A glutamate on one of the target's helices sits where several nanobody side chains converge, putting a negative charge in the midst of the interface. The target is a CXXX repeat peptide modification system protein from Eubacteriales. All structures and binding outcomes here come from computation, and none from measurement.

Target sequence: MMNHIKVGKVTVAEKNFMLPIYNRRASLEELILTVSEKVHPDLYGKINNDLASTRIEYDNWWQKMQQKYSWKVNQNGYWIMDFNTCEVMLNEECEQANV

Starting nanobody: QVQLQESGGGLVQAGGSLKLSCTASGLTISLYEMGWFRQIARKKREFVASIRPNSGSTNYLDSVKGRFIISRDDAKNTLYLQMNSLKPEDTAVYYCAAIVFRAGPGSTGSITYWGQGTQVTVSS

A model of the two together, with the target as the first chain:
Amino acid sequence: MMNHIKVGKVTVAEKNFMLPIYNRRASLEELILTVSEKVHPDLYGKINNDLASTRIEYDNWWQKMQQKYSWKVNQNGYWIMDFNTCEVMLNEECEQANV
Amino acid sequence: QVQLQESGGGLVQAGGSLKLSCTASGLTISLYEMGWFRQIARKKREFVASIRPNSGSTNYLDSVKGRFIISRDDAKNTLYLQMNSLKPEDTAVYYCAAIVFRAGPGSTGSITYWGQGTQVTVSS
Repeated sequence: MMNHIKVGKVTVAEKNFMLPIYNRRASLEELILTVSEKVHPDLYGKINNDLASTRIEYDNWWQKMQQKYSWKVNQNGYWIMDFNTCEVMLNEECEQANV
Repeated sequence: QVQLQESGGGLVQAGGSLKLSCTASGLTISLYEMGWFRQIARKKREFVASIRPNSGSTNYLDSVKGRFIISRDDAKNTLYLQMNSLKPEDTAVYYCAAIVFRAGPGSTGSITYWGQGTQVTVSS
């Protein structure tokens, strides 16, 4: 069960910096789920390289925000942002109850 | 735990319509990248449509653009795919997906949660 705990906010300017990074990542993540490395190795490689760079930008932004705001952290959790409100939540994956 | 459950598939004649539903539990769909993918017999899974968190901006596979409409009902935590003007080549198992981008200590990268799929068969 994912629990979303509000830990803080970012400014509109900070959110606006992340939004294009998020959108680019989302497009690349969707695309790579559909491309076979065996069938299209060159295309897969280009997508994978772009995704790797975009993931670094994504992670760097979150690191900068955490350093600035010192939000609550959890070893098994991750941050998400509500792009409408600029609210930052910590998702705590308490446990997977699935079998 | 995250669970996605699709429904609304079936057999339909070419030119017909179907509306797929995907009810989510364990996550709030308005905060995540949500999408529909399809798998045509033994082929690699194909992207169909996605909807961005919060803004609701949509993206479509070119061959379904103008015929398929992705949407969500945040109050019901349910993702939809309205499929109009169906063609035999749309025959596939359709999967609901939630794509989760992680950022935090020890939690990076992506996880994709998949539903079990719902069969759509379009007869000529």

Numbering runs sequentially along each chain, not by an antibody scheme. The glutamate is the target's E30, and the site extends from its helix to strands bearing Y78, W79 and I80. Each step tests one or more swaps in the binder against the baseline, the best design so far.

The first step combines L31I, N54L, R102N and S110R. In CDR1, L31 rests against the target's H4, I80, D82 and M89, while N54 in CDR2 grazes F83 and N84. In CDR3, R102 lies on Y78, and S110 hydrogen-bonds to R25, E29 and R55. The variant scores far below the baseline. It has no reliable modelled pose, so there are no new contacts to read, and no single swap can be blamed.

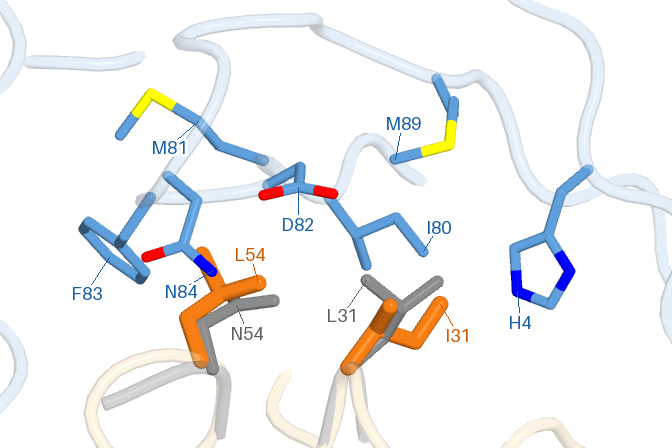
N54L and L31I, laid onto the earlier design's pose near the target's H4, I80, D82 and F83, with old side chains gray, new ones orange and target residues blue. Dashes in these pictures mark polar contacts in a single prediction; only those that persist from model to model count as bonds in the text.

Next, I99M changes a CDR3 residue that leans on the target's E30 and L33. Predicted affinity rises, and M99 enters the baseline. The methionine itself makes no lasting contact, but the binder's E33, N59 and F101 gain hydrogen bonds to Y22, E30 and the target's Y58, respectively, while some packing is lost. A flexible, unbranched side chain may let its neighbours settle differently, though the contacts offer no direct explanation.

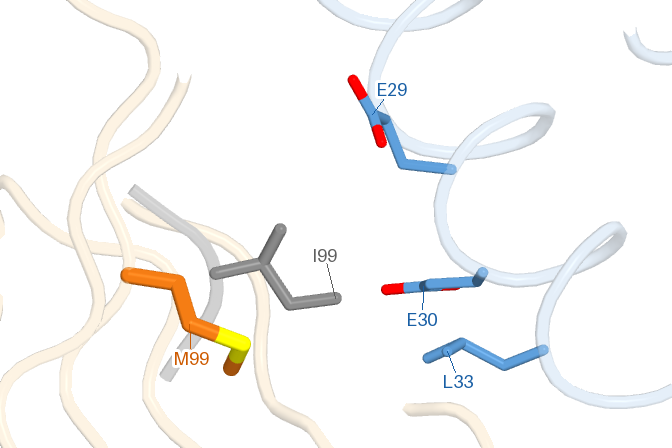
I99M beside the target's E29, E30 and L33.

G104R puts a long, positive side chain on a CDR3 glycine that only brushes the target's W79. The swap is predicted to be strongly deleterious. R104 hydrogen-bonds to the backbone of Q75, but the binder's F101 loses its packing against Y22, A26 and E29. Accommodating arginine probably displaces the loop, so one new bond costs a broad contact elsewhere.

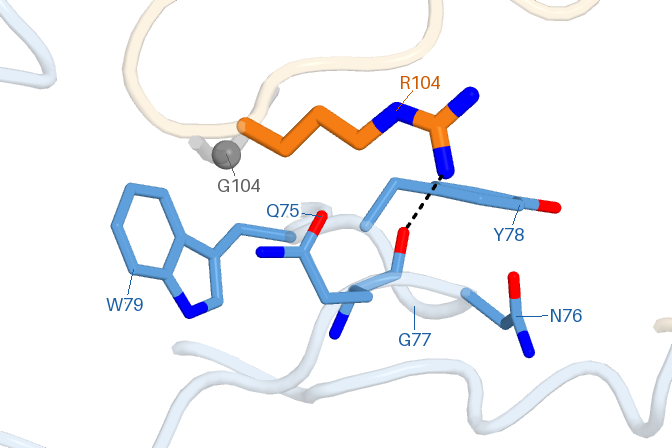
G104R near the target's Q75 through W79.

In CDR2, R52Y replaces an arginine that hydrogen-bonds to the target's S27. The result is a much poorer predicted binder, for which no trustworthy pose emerges. A rigid, neutral ring plausibly cannot stand in for a flexible, positive hydrogen-bond donor so near E30.

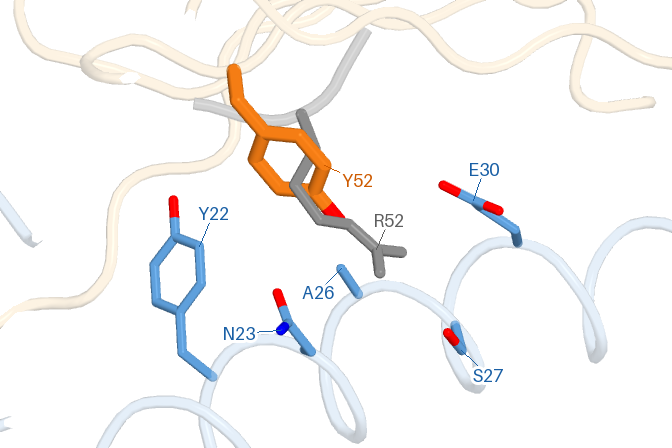
R52Y facing the target's N23, A26, S27 and E30.

T108S trims a methyl group from a CDR3 residue that sits against the target's D59. The ranking is essentially unchanged, and the swap is not kept. Serine only skims D59, and contacts elsewhere come and go, suggesting that the methyl contributes little.

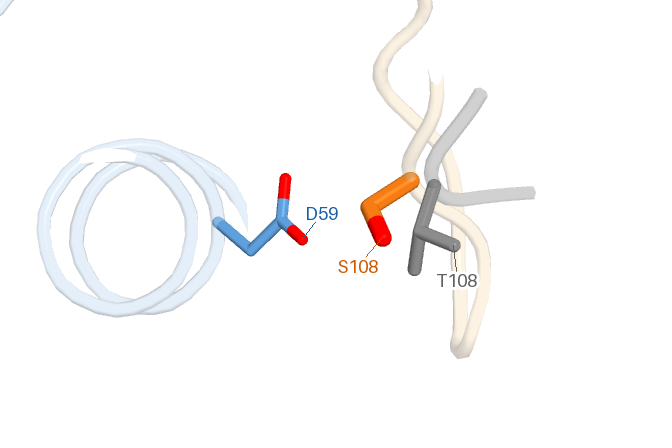
T108S next to the target's D59.

The following step brings together S50D, P53Y, R102H and G109R. In the baseline, S50 hydrogen-bonds to the target's E30, P53 rests on Y22, R102 forms a salt bridge with E93, and G109 lightly touches R25. The combination ranks worse. Y53 reaches I80 and F83, H102 hydrogen-bonds to E93, and R109 takes over the salt bridge. However, D50 sets a negative charge beside E30, and the binder's Y32 loses its bond to H4 and its packing on Y78 and I80. Either could outweigh the gains, but the swaps cannot be separated.

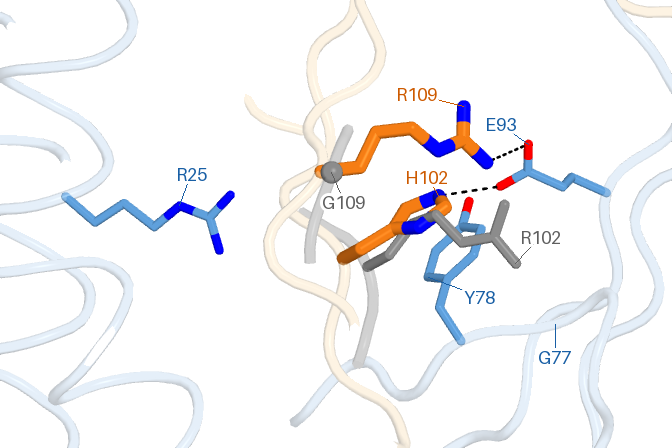
R102H and G109R among the target's R25, G77, Y78 and E93.

S107R lengthens a CDR3 residue with no persistent target contact in the baseline. It is predicted to be neutral and is left behind. R107 lies against the target's N76 and bonds to the backbones of N76 and G77, while the binder's E33 and N59 lose side-chain hydrogen bonds. The gains and losses may simply cancel.

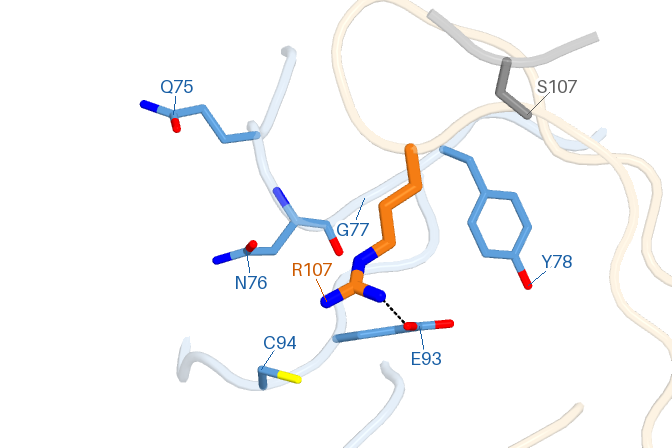
S107R near the target's N76 and G77, with the old binder laid onto the new pose.

E33K reverses a charge in CDR1, where the binder's glutamate hydrogen-bonds to the target's Y22 and lies close to E30. This design scores above the baseline and replaces it. K33 forms a salt bridge with E30 and packs against A26, which the binder's R52 now touches too. The likely reason is that a repulsion has become an attraction, and this is worth more than the bond to Y22.

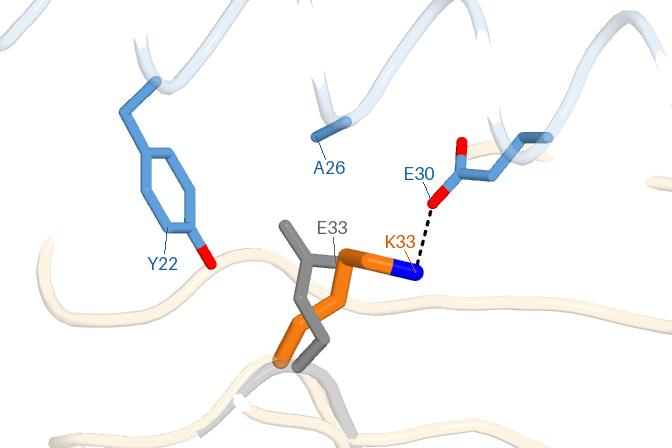
E33K with the target's Y22, A26 and E30.

Y32F, F101Q, S110K and Y113L then arrive together. Y32 hydrogen-bonds to the target's H4, Y78 and N91, and F101 nestles among Y22, R25, A26, E29 and Y58. S110 bonds to R25 and E29, and Y113 to Y78 and E93. Predicted affinity falls steeply, and the variant cannot be placed with confidence. Removing the hydroxyls at 32, 110 and 113 along with the ring at 101 probably strips too much away, though each swap's share is unknown.

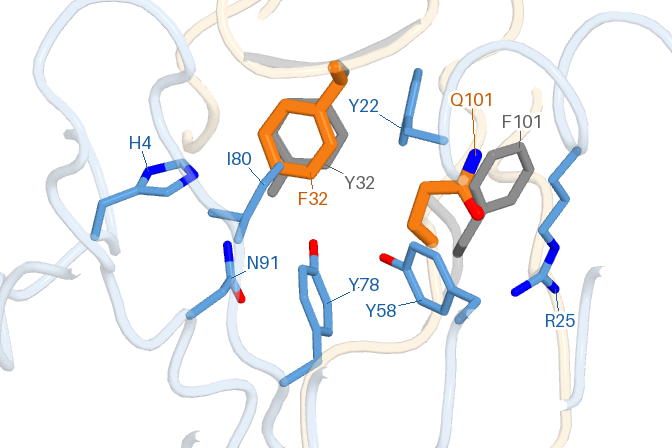
F101Q and Y32F, laid onto the earlier design's pose, near the target's H4, Y22, R25, Y58 and Y78.

F101N changes that phenylalanine alone, putting a small amide where the ring meets the target's Y22, R25, A26, E29 and Y58. It makes a poorer predicted binder. N101 hydrogen-bonds to R25 and stays in touch with Y58, but no longer packs on Y22, A26 or E29. A polar bond apparently cannot repay the lost nonpolar surface.

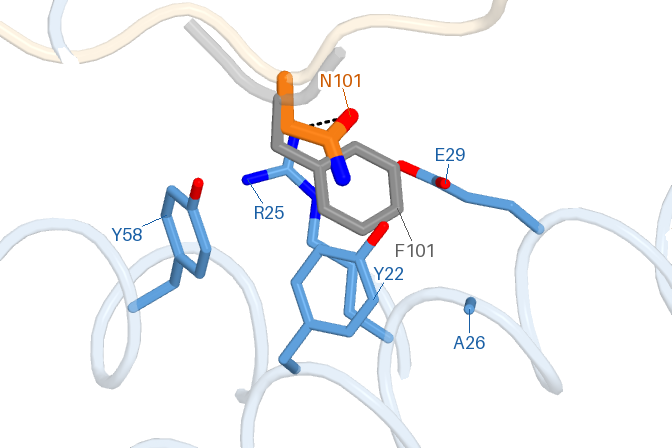
F101N among the target's Y22, R25, A26, E29 and Y58.

G104D returns to the glycine that grazes the target's W79, this time with a short, acidic side chain. The variant scores level with the baseline, which stays. D104 finds no stable partner, and the binder's A103 loses its backbone bond to W79, but F101 keeps its packing. Glycine thus seems dispensable, and arginine's trouble more likely came from its length or positive charge.

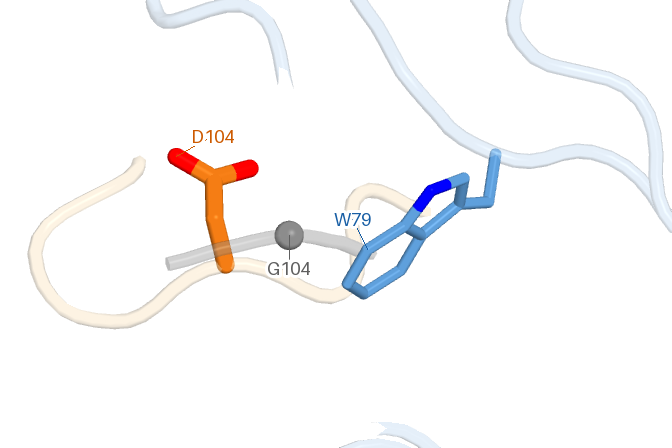
G104D beside the target's W79.

Another step groups G26N, N54D, T108F and G109V. G26 skirts the target's N-terminus, and N54 now hydrogen-bonds to D82 and the backbone of F83 while packing on F83 and N84. T108 rests on D59, and G109 brushes R25. The design ranks far worse. The pose shifts, D54 packs on L19 and F83 without the old hydrogen bonds, and the other new residues make only glancing contact. The binder's R52 also loses A26, S27 and a salt bridge to E30. An acid near D82 or extra bulk in CDR3 could be responsible, but neither is tested alone.

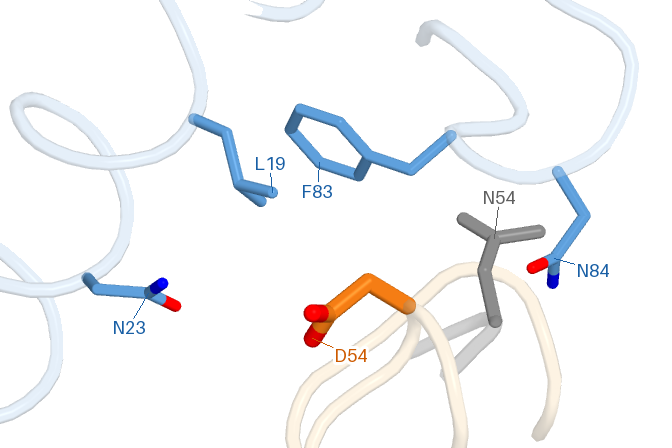
N54D near the target's L19, N23, F83 and N84, with the old binder laid onto the new pose.

S50I trades a CDR2 hydroxyl, hydrogen-bonded to the target's E30, for a branched hydrocarbon. Predicted affinity holds about steady, and serine is retained. I50 packs against E30, the binder's F47 loses its own contact there, and R52 gains a bond to N23. The serine's bond appears replaceable, perhaps because E30 has other polar partners.

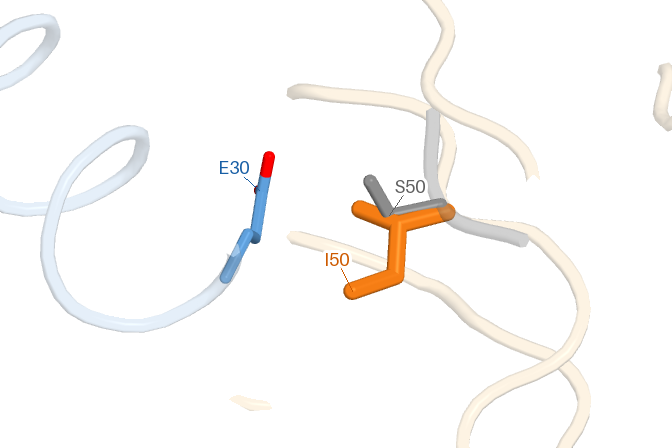
S50I against the target's E30.

With F101T, a short, branched side chain replaces the ring lying among the target's Y22, R25, A26, E29 and Y58. The swap is predicted to be deleterious. T101 keeps R25 and Y58, including the backbone hydrogen bond to Y58, but gives up Y22, A26 and E29, just as asparagine did. The shared loss suggests that this position needs enough bulk to span the patch.

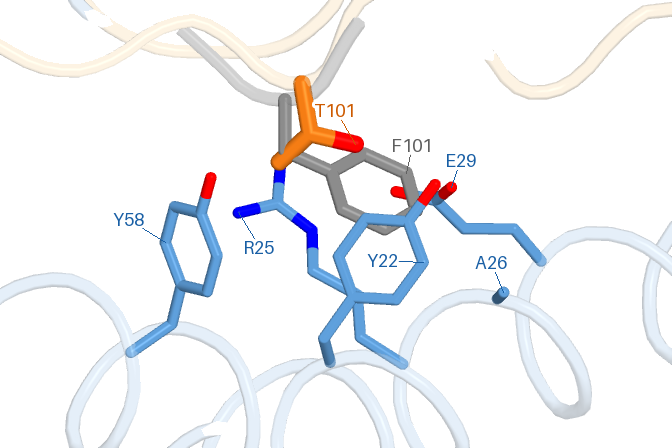
F101T within reach of the target's Y22, R25, A26, E29 and Y58.

N54Y, S57I, T108S and I111K make up the next step. N54 bonds to the target's D82 and the backbone of F83, S57 in CDR2 has no regular partner, T108 touches D59, and I111 in CDR3 lies on Y78. This variant ranks better, and all its swaps are carried forward. Y54 hydrogen-bonds to K15 and packs on L19, F83 and N84, while R52 gains bonds to N23. I57 only grazes N23, K111 only grazes E93, and S108 has no consistent contact. Tyrosine suits a nonpolar patch with a polar rim, making it a plausible contributor, but the credit belongs to the group.

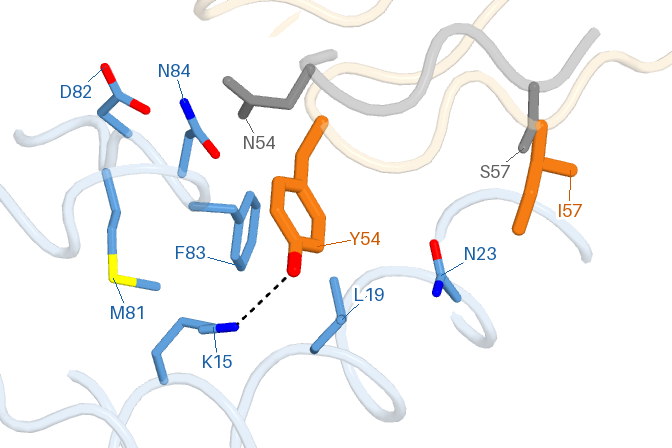
N54Y and S57I near the target's K15, L19, N23, F83 and N84.

N59D turns a CDR2 amide that hydrogen-bonds to the target's E30 into an acid. The design scores about the same, and the baseline stands. D59 packs on E30 despite their like charges, and the binder's F47 loses contact with L33. The contacts do not explain this tolerance, although the nearby K33 and R52 might offset the charge.

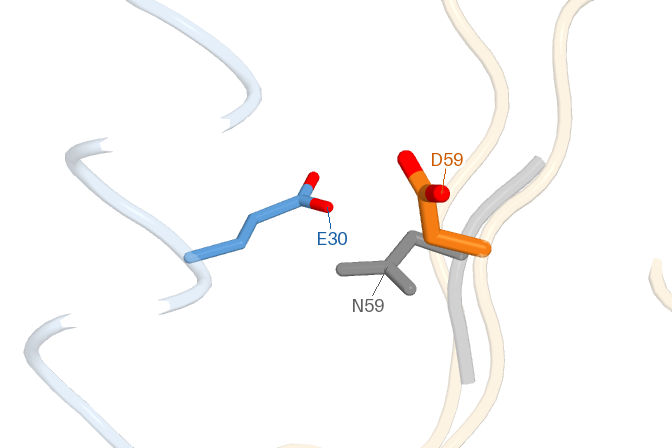
N59D beside the target's E30.

The best design overall carries E33K, N54Y, S57I, I99M, T108S and I111K. It ranks far better than the start, and its interface is modelled with confidence.

Final nanobody: QVQLQESGGGLVQAGGSLKLSCTASGLTISLYKMGWFRQIARKKREFVASIRPYSGITNYLDSVKGRFIISRDDAKNTLYLQMNSLKPEDTAVYYCAAMVFRAGPGSSGSKTYWGQGTQVTVSS

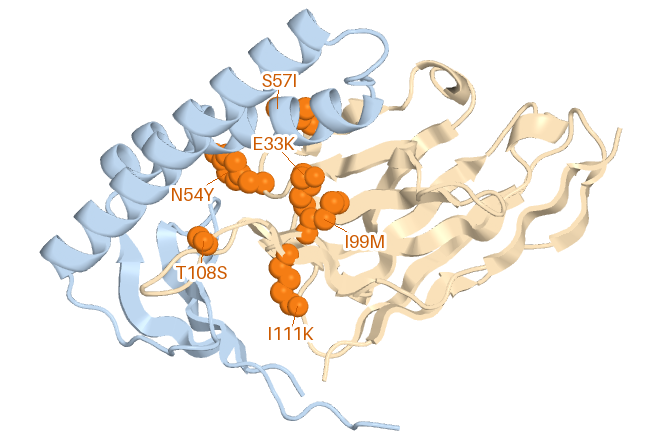
The whole final complex, with the target pale blue, the binder pale orange and side chains that differ from the start as orange spheres.

Against this target, the predictions favor a binder that complements the helix carrying E30. They call for a positive side chain at binder position 33, arginine at 52 to bond with the target's N23 and S27, and a large aromatic at 101 to span Y22, R25, A26, E29 and Y58. Methionine is preferred to isoleucine at 99, for reasons that seem indirect. Tyrosine at 54, facing K15, L19 and F83, is supported only as part of a group.

The binder's L31, Y32 and Y113 cover the target's strands around H4, Y78 and I80, and its S110 bonds to R25 and E29. These look worth preserving, though they were changed only alongside other residues. Positions 50, 59, 107 and 108 tolerate the single swaps tried. The predictions argue against glutamate at 33, tyrosine at 52, small polar residues at 101 and arginine at 104, and more generally against gaining a hydrogen bond at the expense of F101's packing.